# Designing a minibinder for 7,8-dihydroneopterin aldolase

The binder covers a mostly helical surface of bacterial 7,8-dihydroneopterin aldolase, where a nonpolar patch is bordered by acidic side chains and the occasional arginine. All structures here are models, and every binding outcome is predicted from them rather than measured.

Target sequence: MRARRGADGGPGYRGAVTVTVELYGLEVAGAHGVEEEERRRPQPFLYDLWLEVPDAATSDRLEATVDYRDVVSCVQEVSAGRQFQLLEAMAAAVADALVDGFELEAARVRVRKPSVRLEASVEWTAATVERRRP

Starting binder, 83 residues: MPKRLSEAEADRRLDKAMGLDGPEAEKAFIEILVRQGLSEDEARKALAEIQEKASKRGGEEGAIMFKFRFKRLIRKLMRRRSQ

Predicted starting complex, target first:
């Protein structure tokens, strides 16, 4: 029989506390879009990230396991390594790479496209995807 | 003591190596890591670990994760100056 979670404050029955590491407005140019002309040259995309890391904060070792520069590098590599048509696919690919690359509990990724043209004035469109460690 | 590569030069060499055949690419990857301070044995072990983790993904995703993990290792080595 599996041990049940109990009330807070009892030793050994609670799972590890997670910390959310956040990064907003990461601009990465990429040749993405539904239209072939859009894919011929880079356009700006903005990434908003919420990363659930294991309870490394209580050990004061969080920077040793997750560095913002490494996170930026991961997003940049995903963007540079594929051409995407849909924001949903971009967000999913980045979330998958972050969970895998940093062994996160979860990653939530929002990709914003500010250069969208629609019949109405729109500041940006976006897709948000959350992935959890399997 | 050979001078360590800058991050930009290491990135450039990595990009070039990614376009080479398997044996030539492997040699180039090892050379980058040795220039950053690893012994040849350490470089081979590190490369094998990166390749194993990247192989869990197919095609484009595998290449993306390989490149990301390699760059992360380079960055780690550049920060470690007490060894």
């Amino acid at each position: 029989m599996r041990a049940r979670r109990g009330a807070d404050g009892g030793p050994g029955y609670r799972g590890a506390v997670t910390v959310t590491v956040e990064l907003y407005g990461l601009e990465v140019a990429g040749a993405h879009g539904v239209e072939e002309e859009e894919r011929r040259r880079p356009q700006p995309f903005l990434y908003d990230l919420w990363l659930e890391v294991p309870d490394a904060a209580t050990s004061d070792r969080l920077e040793a396991t997750v560095d913002y520069r490494d996170v930026v590098s991961c997003v940049q590599e995903v963007s540079a390594g594929r051409q995407f048509q849909l924001l949903e696919a971009m967000a999913a690919a980045v979330a998958d790479a972050l969970v895998d690359g940093f062994e996160l509990e979860a990653a939530r990724v929002r990709v914003r496209k500010p250069s969208v043209r629609l019949e109405a004035s729109v500041e940006w469109t976006a897709a948000t995807v959350e992935r959890r460690r399997p | 003591m050979p001078k360590r590569l800058s991050e930009a030069e290491a990135d450039r060499r990595l990009d070039k190596a990614m376009g080479l055949d398997g044996p030539e690419a492997e040699k180039a990857f090892i050379e980058i890591l040795v220039r950053q301070g690893l012994s040849e044995d350490e470089a081979r072990k590190a490369l094998a670990e990166i390749q194993e983790k990247a192989s869990k993904r197919g095609g484009e995703e595998g290449a993306i994760m390989f490149k990301f993990r390699f760059k992360r290792l380079i960055r780690k080595l550049m920060r470690r100056r007490s060894q």

The starting binder presents helix 4, with I64, M65 and F68 on the patch and charged residues around them. Target residues are always labelled as such; all others are the binder's. Each variant is made from and compared with the reference, the best design so far, and only an improvement is carried forward.

## 1. I64->V/K71->R/R79->M

Is this variant worth pursuing for binding?

Prediction: No, it binds far worse. No reliable pose emerges, so explanations are inferences. Valine may reach less well toward target E77, V78, G81 and R82, and methionine cannot keep R79's salt bridge to target D67.

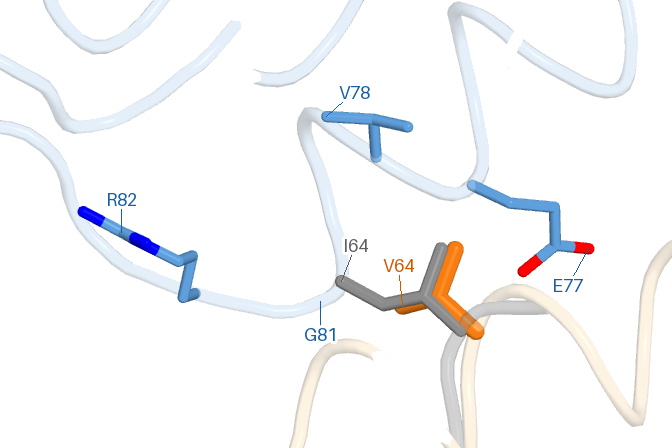
I64->V beside target E77, V78, G81 and R82, with the old side chain gray, the new one orange and target residues blue. Only one of the repeated predictions is pictured each time, with dashes for its possible hydrogen bonds; the text counts only contacts that most of the models share.

## 2. R57->D/E60->D/I64->N/K71->N

Compared with the reference, has binding improved?

Prediction: No, it declines sharply, and the binder's placement is uncertain. Aspartate may repel target D100, formerly R57's partner, while the asparagines give up I64's nonpolar bulk and the charge pairing K71 with target E77.

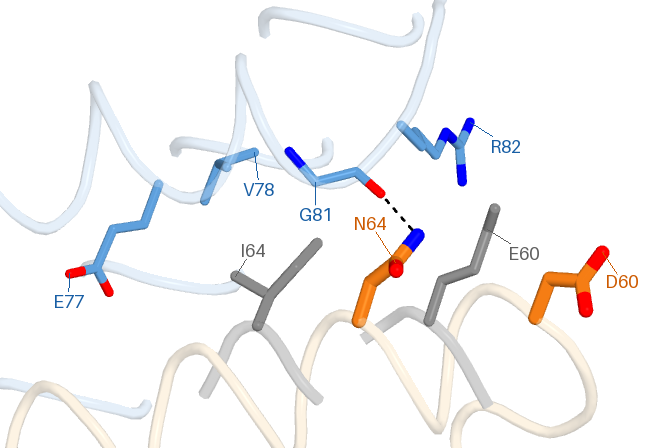
I64->N/E60->D beside target E77, V78, G81 and R82.

## 3. E26->D/E60->P/E61->D/R69->L

Does this variant show enhanced affinity?

Prediction: No, comparable. P60 still rests against target R82, and D61 keeps the salt bridge to it. L69 loses arginine's bonds to target D100, but K53 gains a hydrogen bond to that residue's backbone, perhaps compensating. Position 26 lies outside the interface.

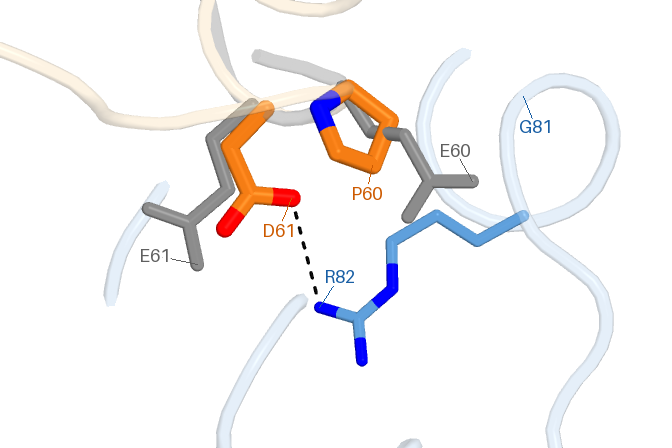
E60->P/E61->D beside target G81 and R82.

## 4. I64->V/F68->Y/R72->F/R75->M

Does the binder hold the target better with these mutations?

Prediction: No, far worse. The pose shifts, and V64 retains only target E77. Although Y68 adds hydrogen bonds to target E77 and the target C74 backbone, the salt bridges from R72 and R75 to target D70 vanish, plausibly outweighing that gain.

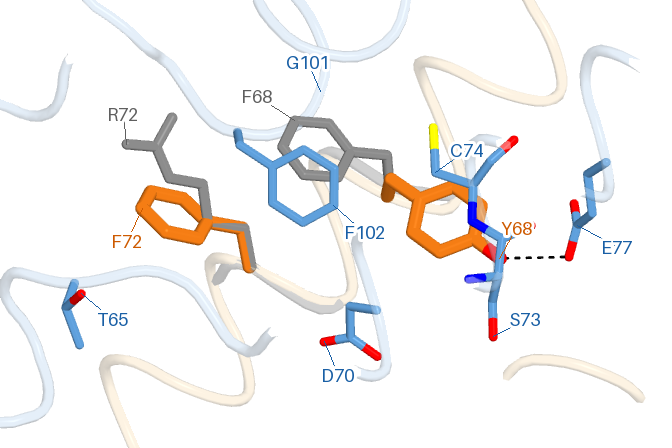
F68->Y/R72->F near target D70, C74, E77 and F102, with the old binder overlaid on the new pose.

## 5. R57->V/E60->Q/R75->E

Can these mutations be made without losing binding?

Prediction: No, binding likely drops steeply. No dependable pose is found. The original residues form salt bridges with target D100, R82 and D70, respectively, and E75 would set one acid against another.

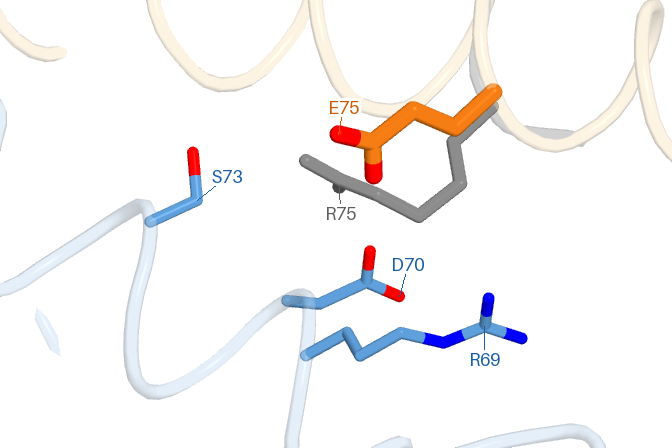
R75->E near target R69, D70 and S73, overlaid on the reference pose.

## 6. E60->K/I64->F/K67->F/F68->K

Is this combination worth taking further?

Prediction: No, it binds much more weakly, with no clear docking arrangement. K68 would put a charge where phenylalanine covers target C74 and F102, and K60 may repel target R82.

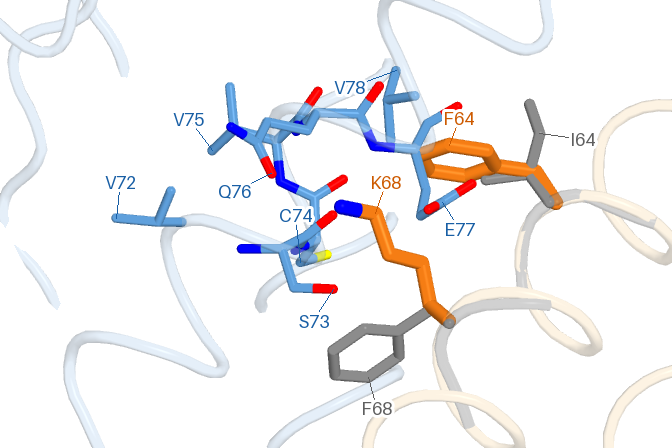
F68->K/I64->F near target S73, C74, E77 and V78, overlaid on the reference pose.

## 7. R57->K/E60->R/M65->E/F68->Y

Has binding improved over the reference?

Prediction: No, it falls greatly, and the complex cannot be modelled reliably. Repulsion is a possible cause: E65 replaces a methionine lying against target A97 and D100, while R60 would face target R82.

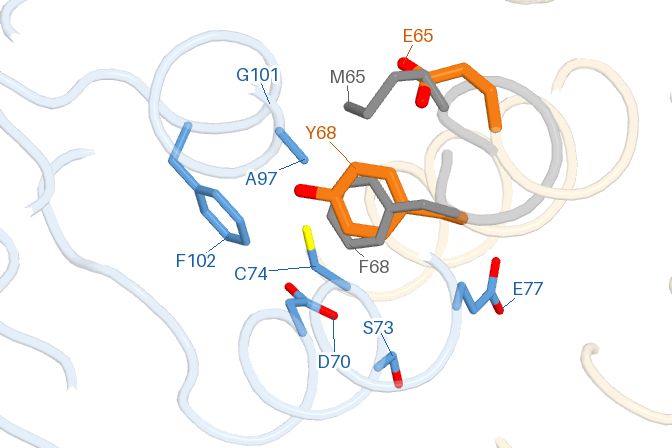
F68->Y/M65->E near target C74, A97, G101 and F102.

## 8. I64->H/R72->Y/R79->E

Do these mutations enhance affinity?

Prediction: No, it is greatly diminished, and the pose is unresolved. Polar histidine may suit I64's site poorly, and neither Y72 nor E79 can reproduce the arginines' salt bridges to target D70 and D67.

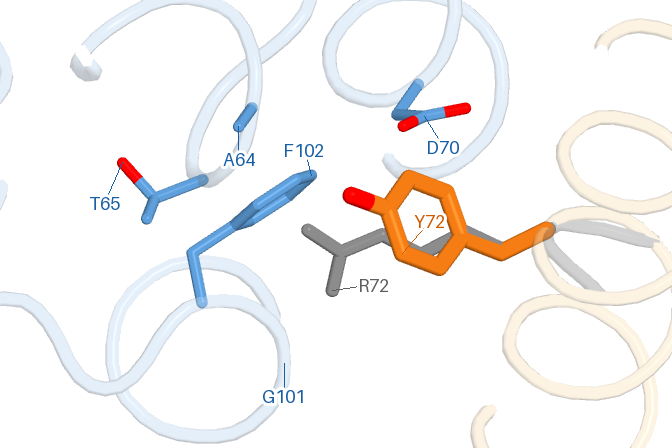
R72->Y near target D70, G101 and F102, overlaid on the reference pose.

## 9. E60->Q/I64->A/F68->L/R75->F

Does this version bind the target better?

Prediction: No, far worse, without a trustworthy pose. Smaller side chains at 64 and 68 may leave the central patch underfilled, while F75 cannot pair with the charge of target D70.

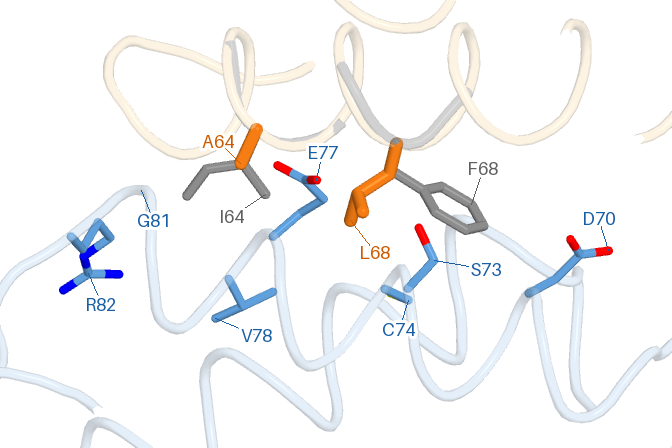
F68->L/I64->A near target C74, E77 and V78, overlaid on the reference pose.

## 10. R57->K/M65->K/K71->R/R79->V

Can this set be adopted at no cost to binding?

Prediction: No, a large drop is likely. The binding geometry is uncertain, but K65 would bring charge against nonpolar target A97, and V79 cannot form a salt bridge to target D67.

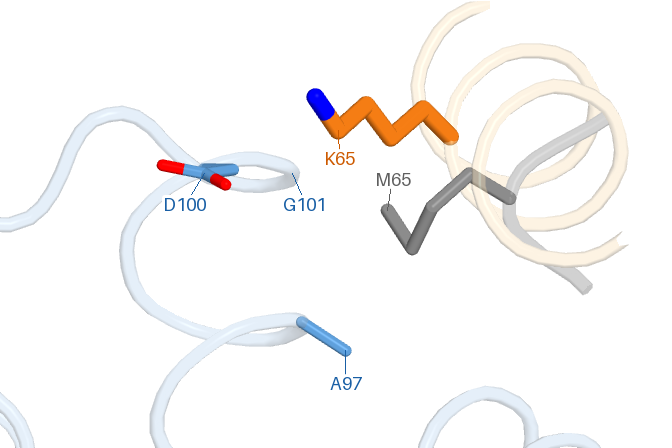
M65->K beside target A97, D100 and G101.

## 11. K67->R/F68->I/R72->K

Is this variant worth pursuing?

Prediction: Yes, it binds better and becomes the reference. R67 keeps the salt bridge to target E77. I68 trades the ring's broad footprint for contact with target C74 and E77. K72 still touches target D70 and F102 but lacks arginine's salt bridge, and E60 loses its bridge to target R82. Isoleucine may fit more comfortably, though the contacts do not clearly explain the gain or single out a mutation.

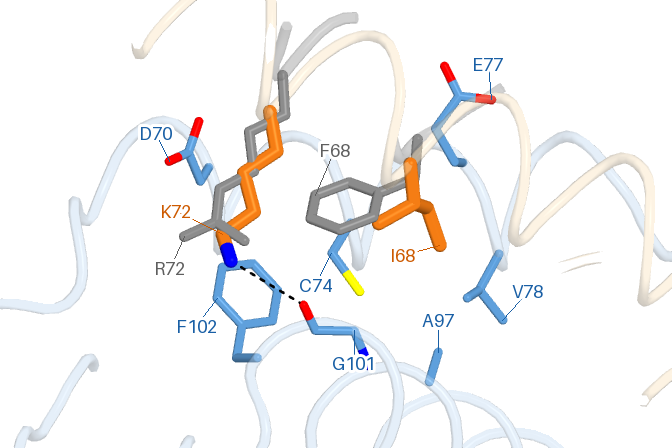
F68->I/R72->K near target D70, C74, E77 and F102.

## 12. K53->L/E60->R/R75->Q

Against the new reference, has binding improved?

Prediction: No, it declines steeply, and no convincing pose remains. The likely costs are the salt bridges from K53, in helix 3, to target E103 and from R75 to target D70.

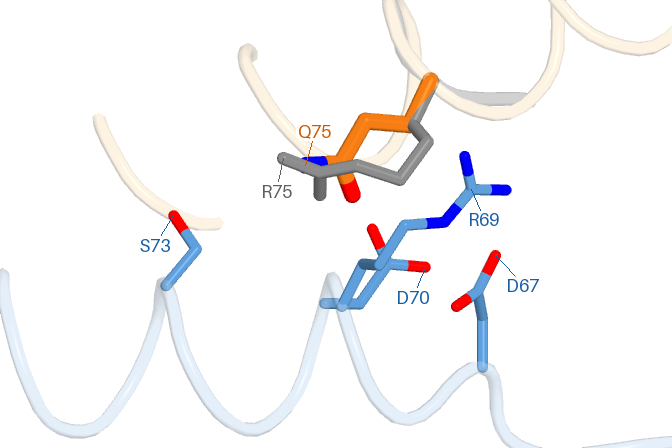
R75->Q near target D67, R69 and D70, overlaid on the reference pose.

## 13. E60->L/R67->K/R69->Q

Is affinity enhanced in this variant?

Prediction: No, it is much diminished. L60 gains packing against target G81 and R82 while I64 loses it, suggesting competition for that surface. K67 keeps only its salt bridge to target E77, and Q69 exchanges the bonds to target D100 for a hydrogen bond to the target G101 backbone.

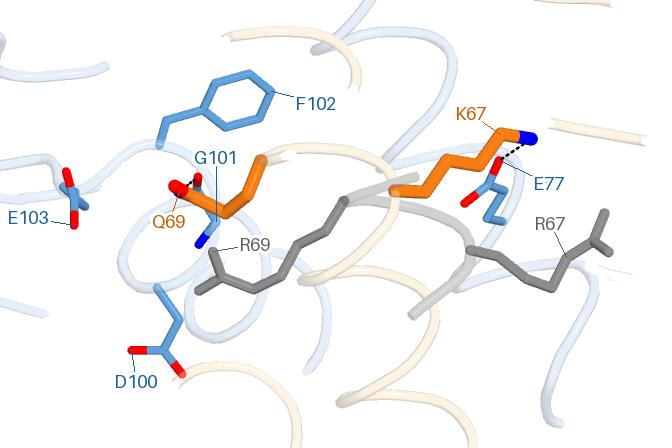
R69->Q/R67->K near target E77, D100 and G101.

## 14. R57->K/R69->M/R75->D

Does the binder attach better with these mutations?

Prediction: No, far worse. K57 preserves the pairing with target D100, but M69 only grazes target G101. D75 turns attraction to target D70 into repulsion, which may unsettle the helix: K71 also loses its salt bridge to target E77.

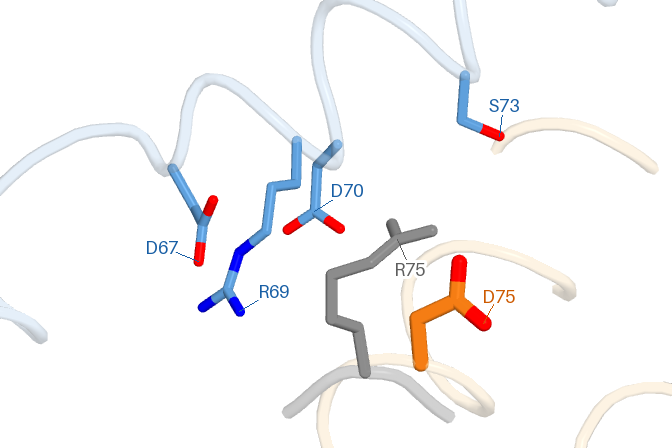
R75->D beside target D67, R69 and D70.

## 15. I68->H/R69->F/K71->H/K72->N

Can these changes be made without sacrificing binding?

Prediction: No, binding should fall sharply. With no reliable complex to inspect, plausible causes are polar H68 against target C74 and the loss of lysine charges near target E77 and D70.

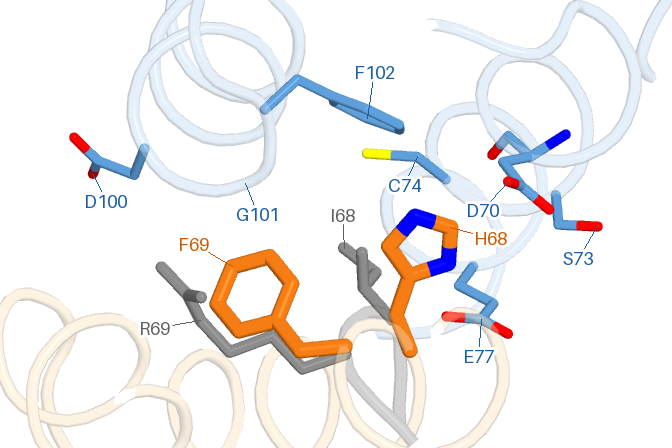
I68->H/R69->F near target C74, E77, D100 and G101.

## 16. I30->V/R57->K/E61->D/R69->L

Does this combination merit pursuing?

Prediction: Yes, it binds better and becomes the reference. K57, in a loop, and D61 keep the salt bridges to target D100 and R82, respectively. L69 gives up its bonds to target D100 and joins M65 against target G101, whose lack of a side chain may allow snug nonpolar packing. V30 makes no lasting target contact. E61->D/R69->L also appears in variant 3 without a gain, so context seems to matter.

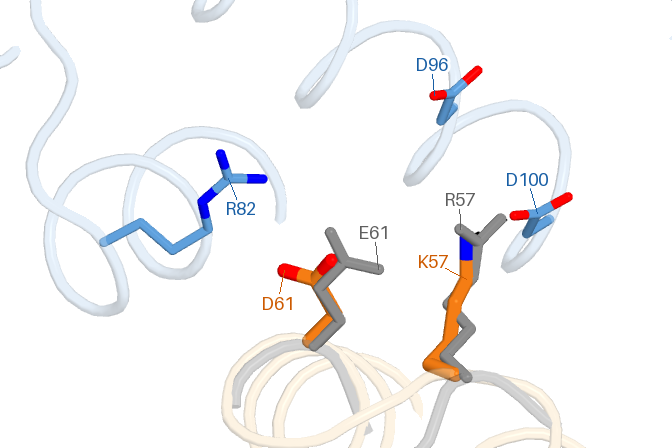
R57->K/E61->D near target R82, D96 and D100.

## 17. L14->I/P23->E/E60->Q/I68->F

Does binding improve on this reference?

Prediction: No, it declines. F68 spreads onto target D70, S73, G101 and F102, but M65 and L69 lose their hold on target G101, so the ring may crowd its neighbours. Q60 leans on target R82, while positions 14 and 23 lie outside the interface.

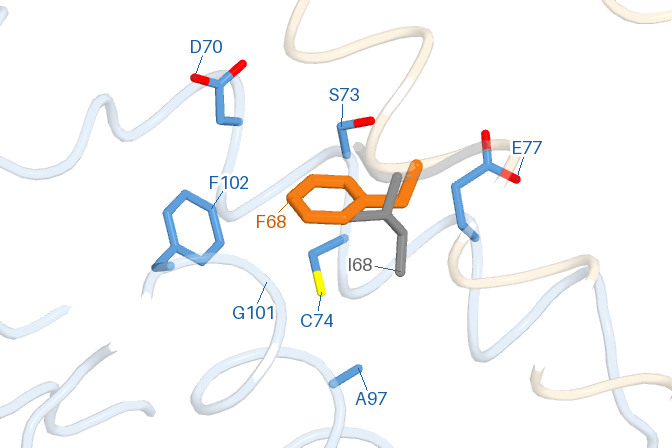
I68->F near target C74, E77, G101 and F102.

## 18. D11->N/G22->E/R44->K

Does this variant have higher affinity?

Prediction: No, comparable. These positions, in helices 1, 2 and 3, make no sustained target contact before or after, which probably explains the result. R75 gains a hydrogen bond to the target R69 backbone without evident benefit.

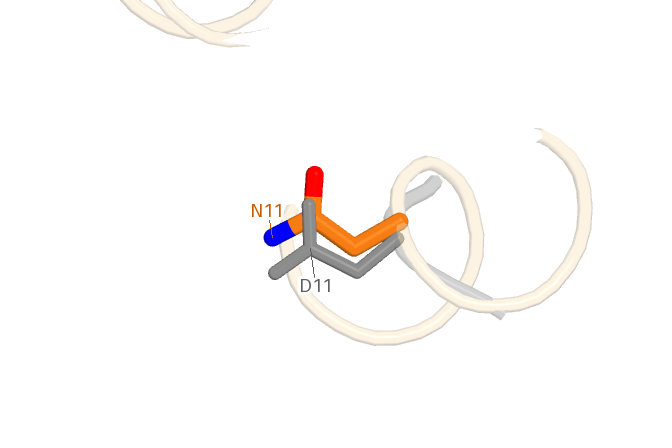
D11->N, with no target residue near enough to draw.

## 19. K53->M/E60->M/K71->H/R79->T

Does the binder bind better with this set?

Prediction: No, far worse. H71 replaces a salt bridge to target E77 with a hydrogen bond, T79 loses the bridge to target D67, and the methionines add almost no contact. Weaker attraction to the acidic surface is a likely cause.

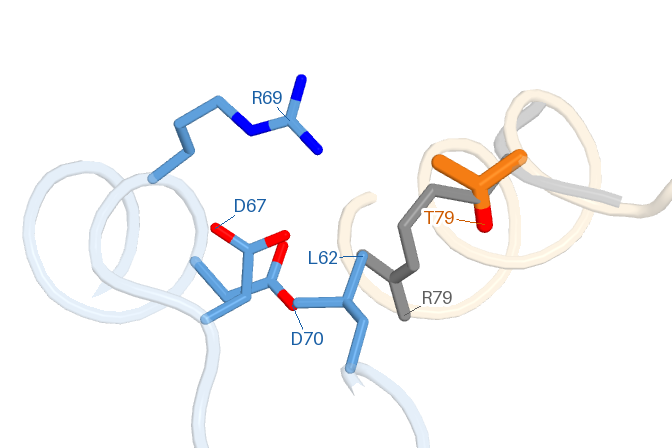
R79->T near target D67, R69 and D70.

## What this target wants from a binder

The best predicted design is variant 16, which differs from the start by I30->V/R57->K/E61->D/K67->R/F68->I/R69->L/R72->K.

Final sequence: MPKRLSEAEADRRLDKAMGLDGPEAEKAFVEILVRQGLSEDEARKALAEIQEKASKKGGEDGAIMFRILFKKLIRKLMRRRSQ

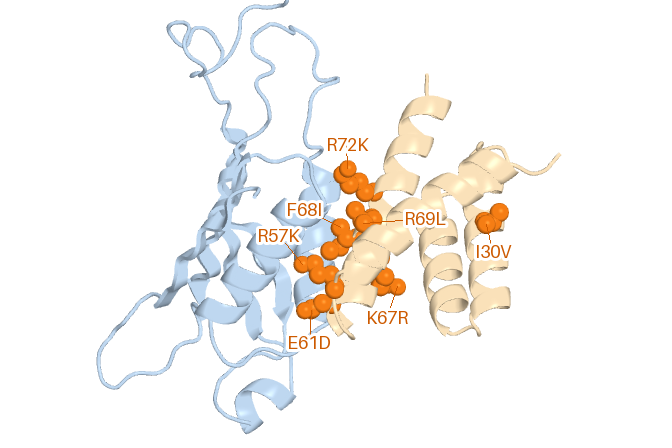
The final complex, with the target pale blue, the binder pale orange and side chains changed from the start as orange spheres.

Because mutations always come in groups, each position's role is inferred. The predictions favor a nonpolar, nonaromatic centre on helix 4: I64 against target V78 and G81, M65 against target A97, I68 against target C74, and L69 against target G101.

Around it, they favor complementary charges: K57 for target D100, an acid at 61 for target R82, R67 and K71 for target E77, K72 and R75 near target D70, and R79 for target D67. Some salt bridges appear dispensable, since the best design does without those from 60, 69 and 72.

The predictions argue against placing acids opposite target acids, or putting charge at 65 or 68. They also favor keeping I64, K71, R75 and R79: every variant that replaces any of them is predicted to bind far worse.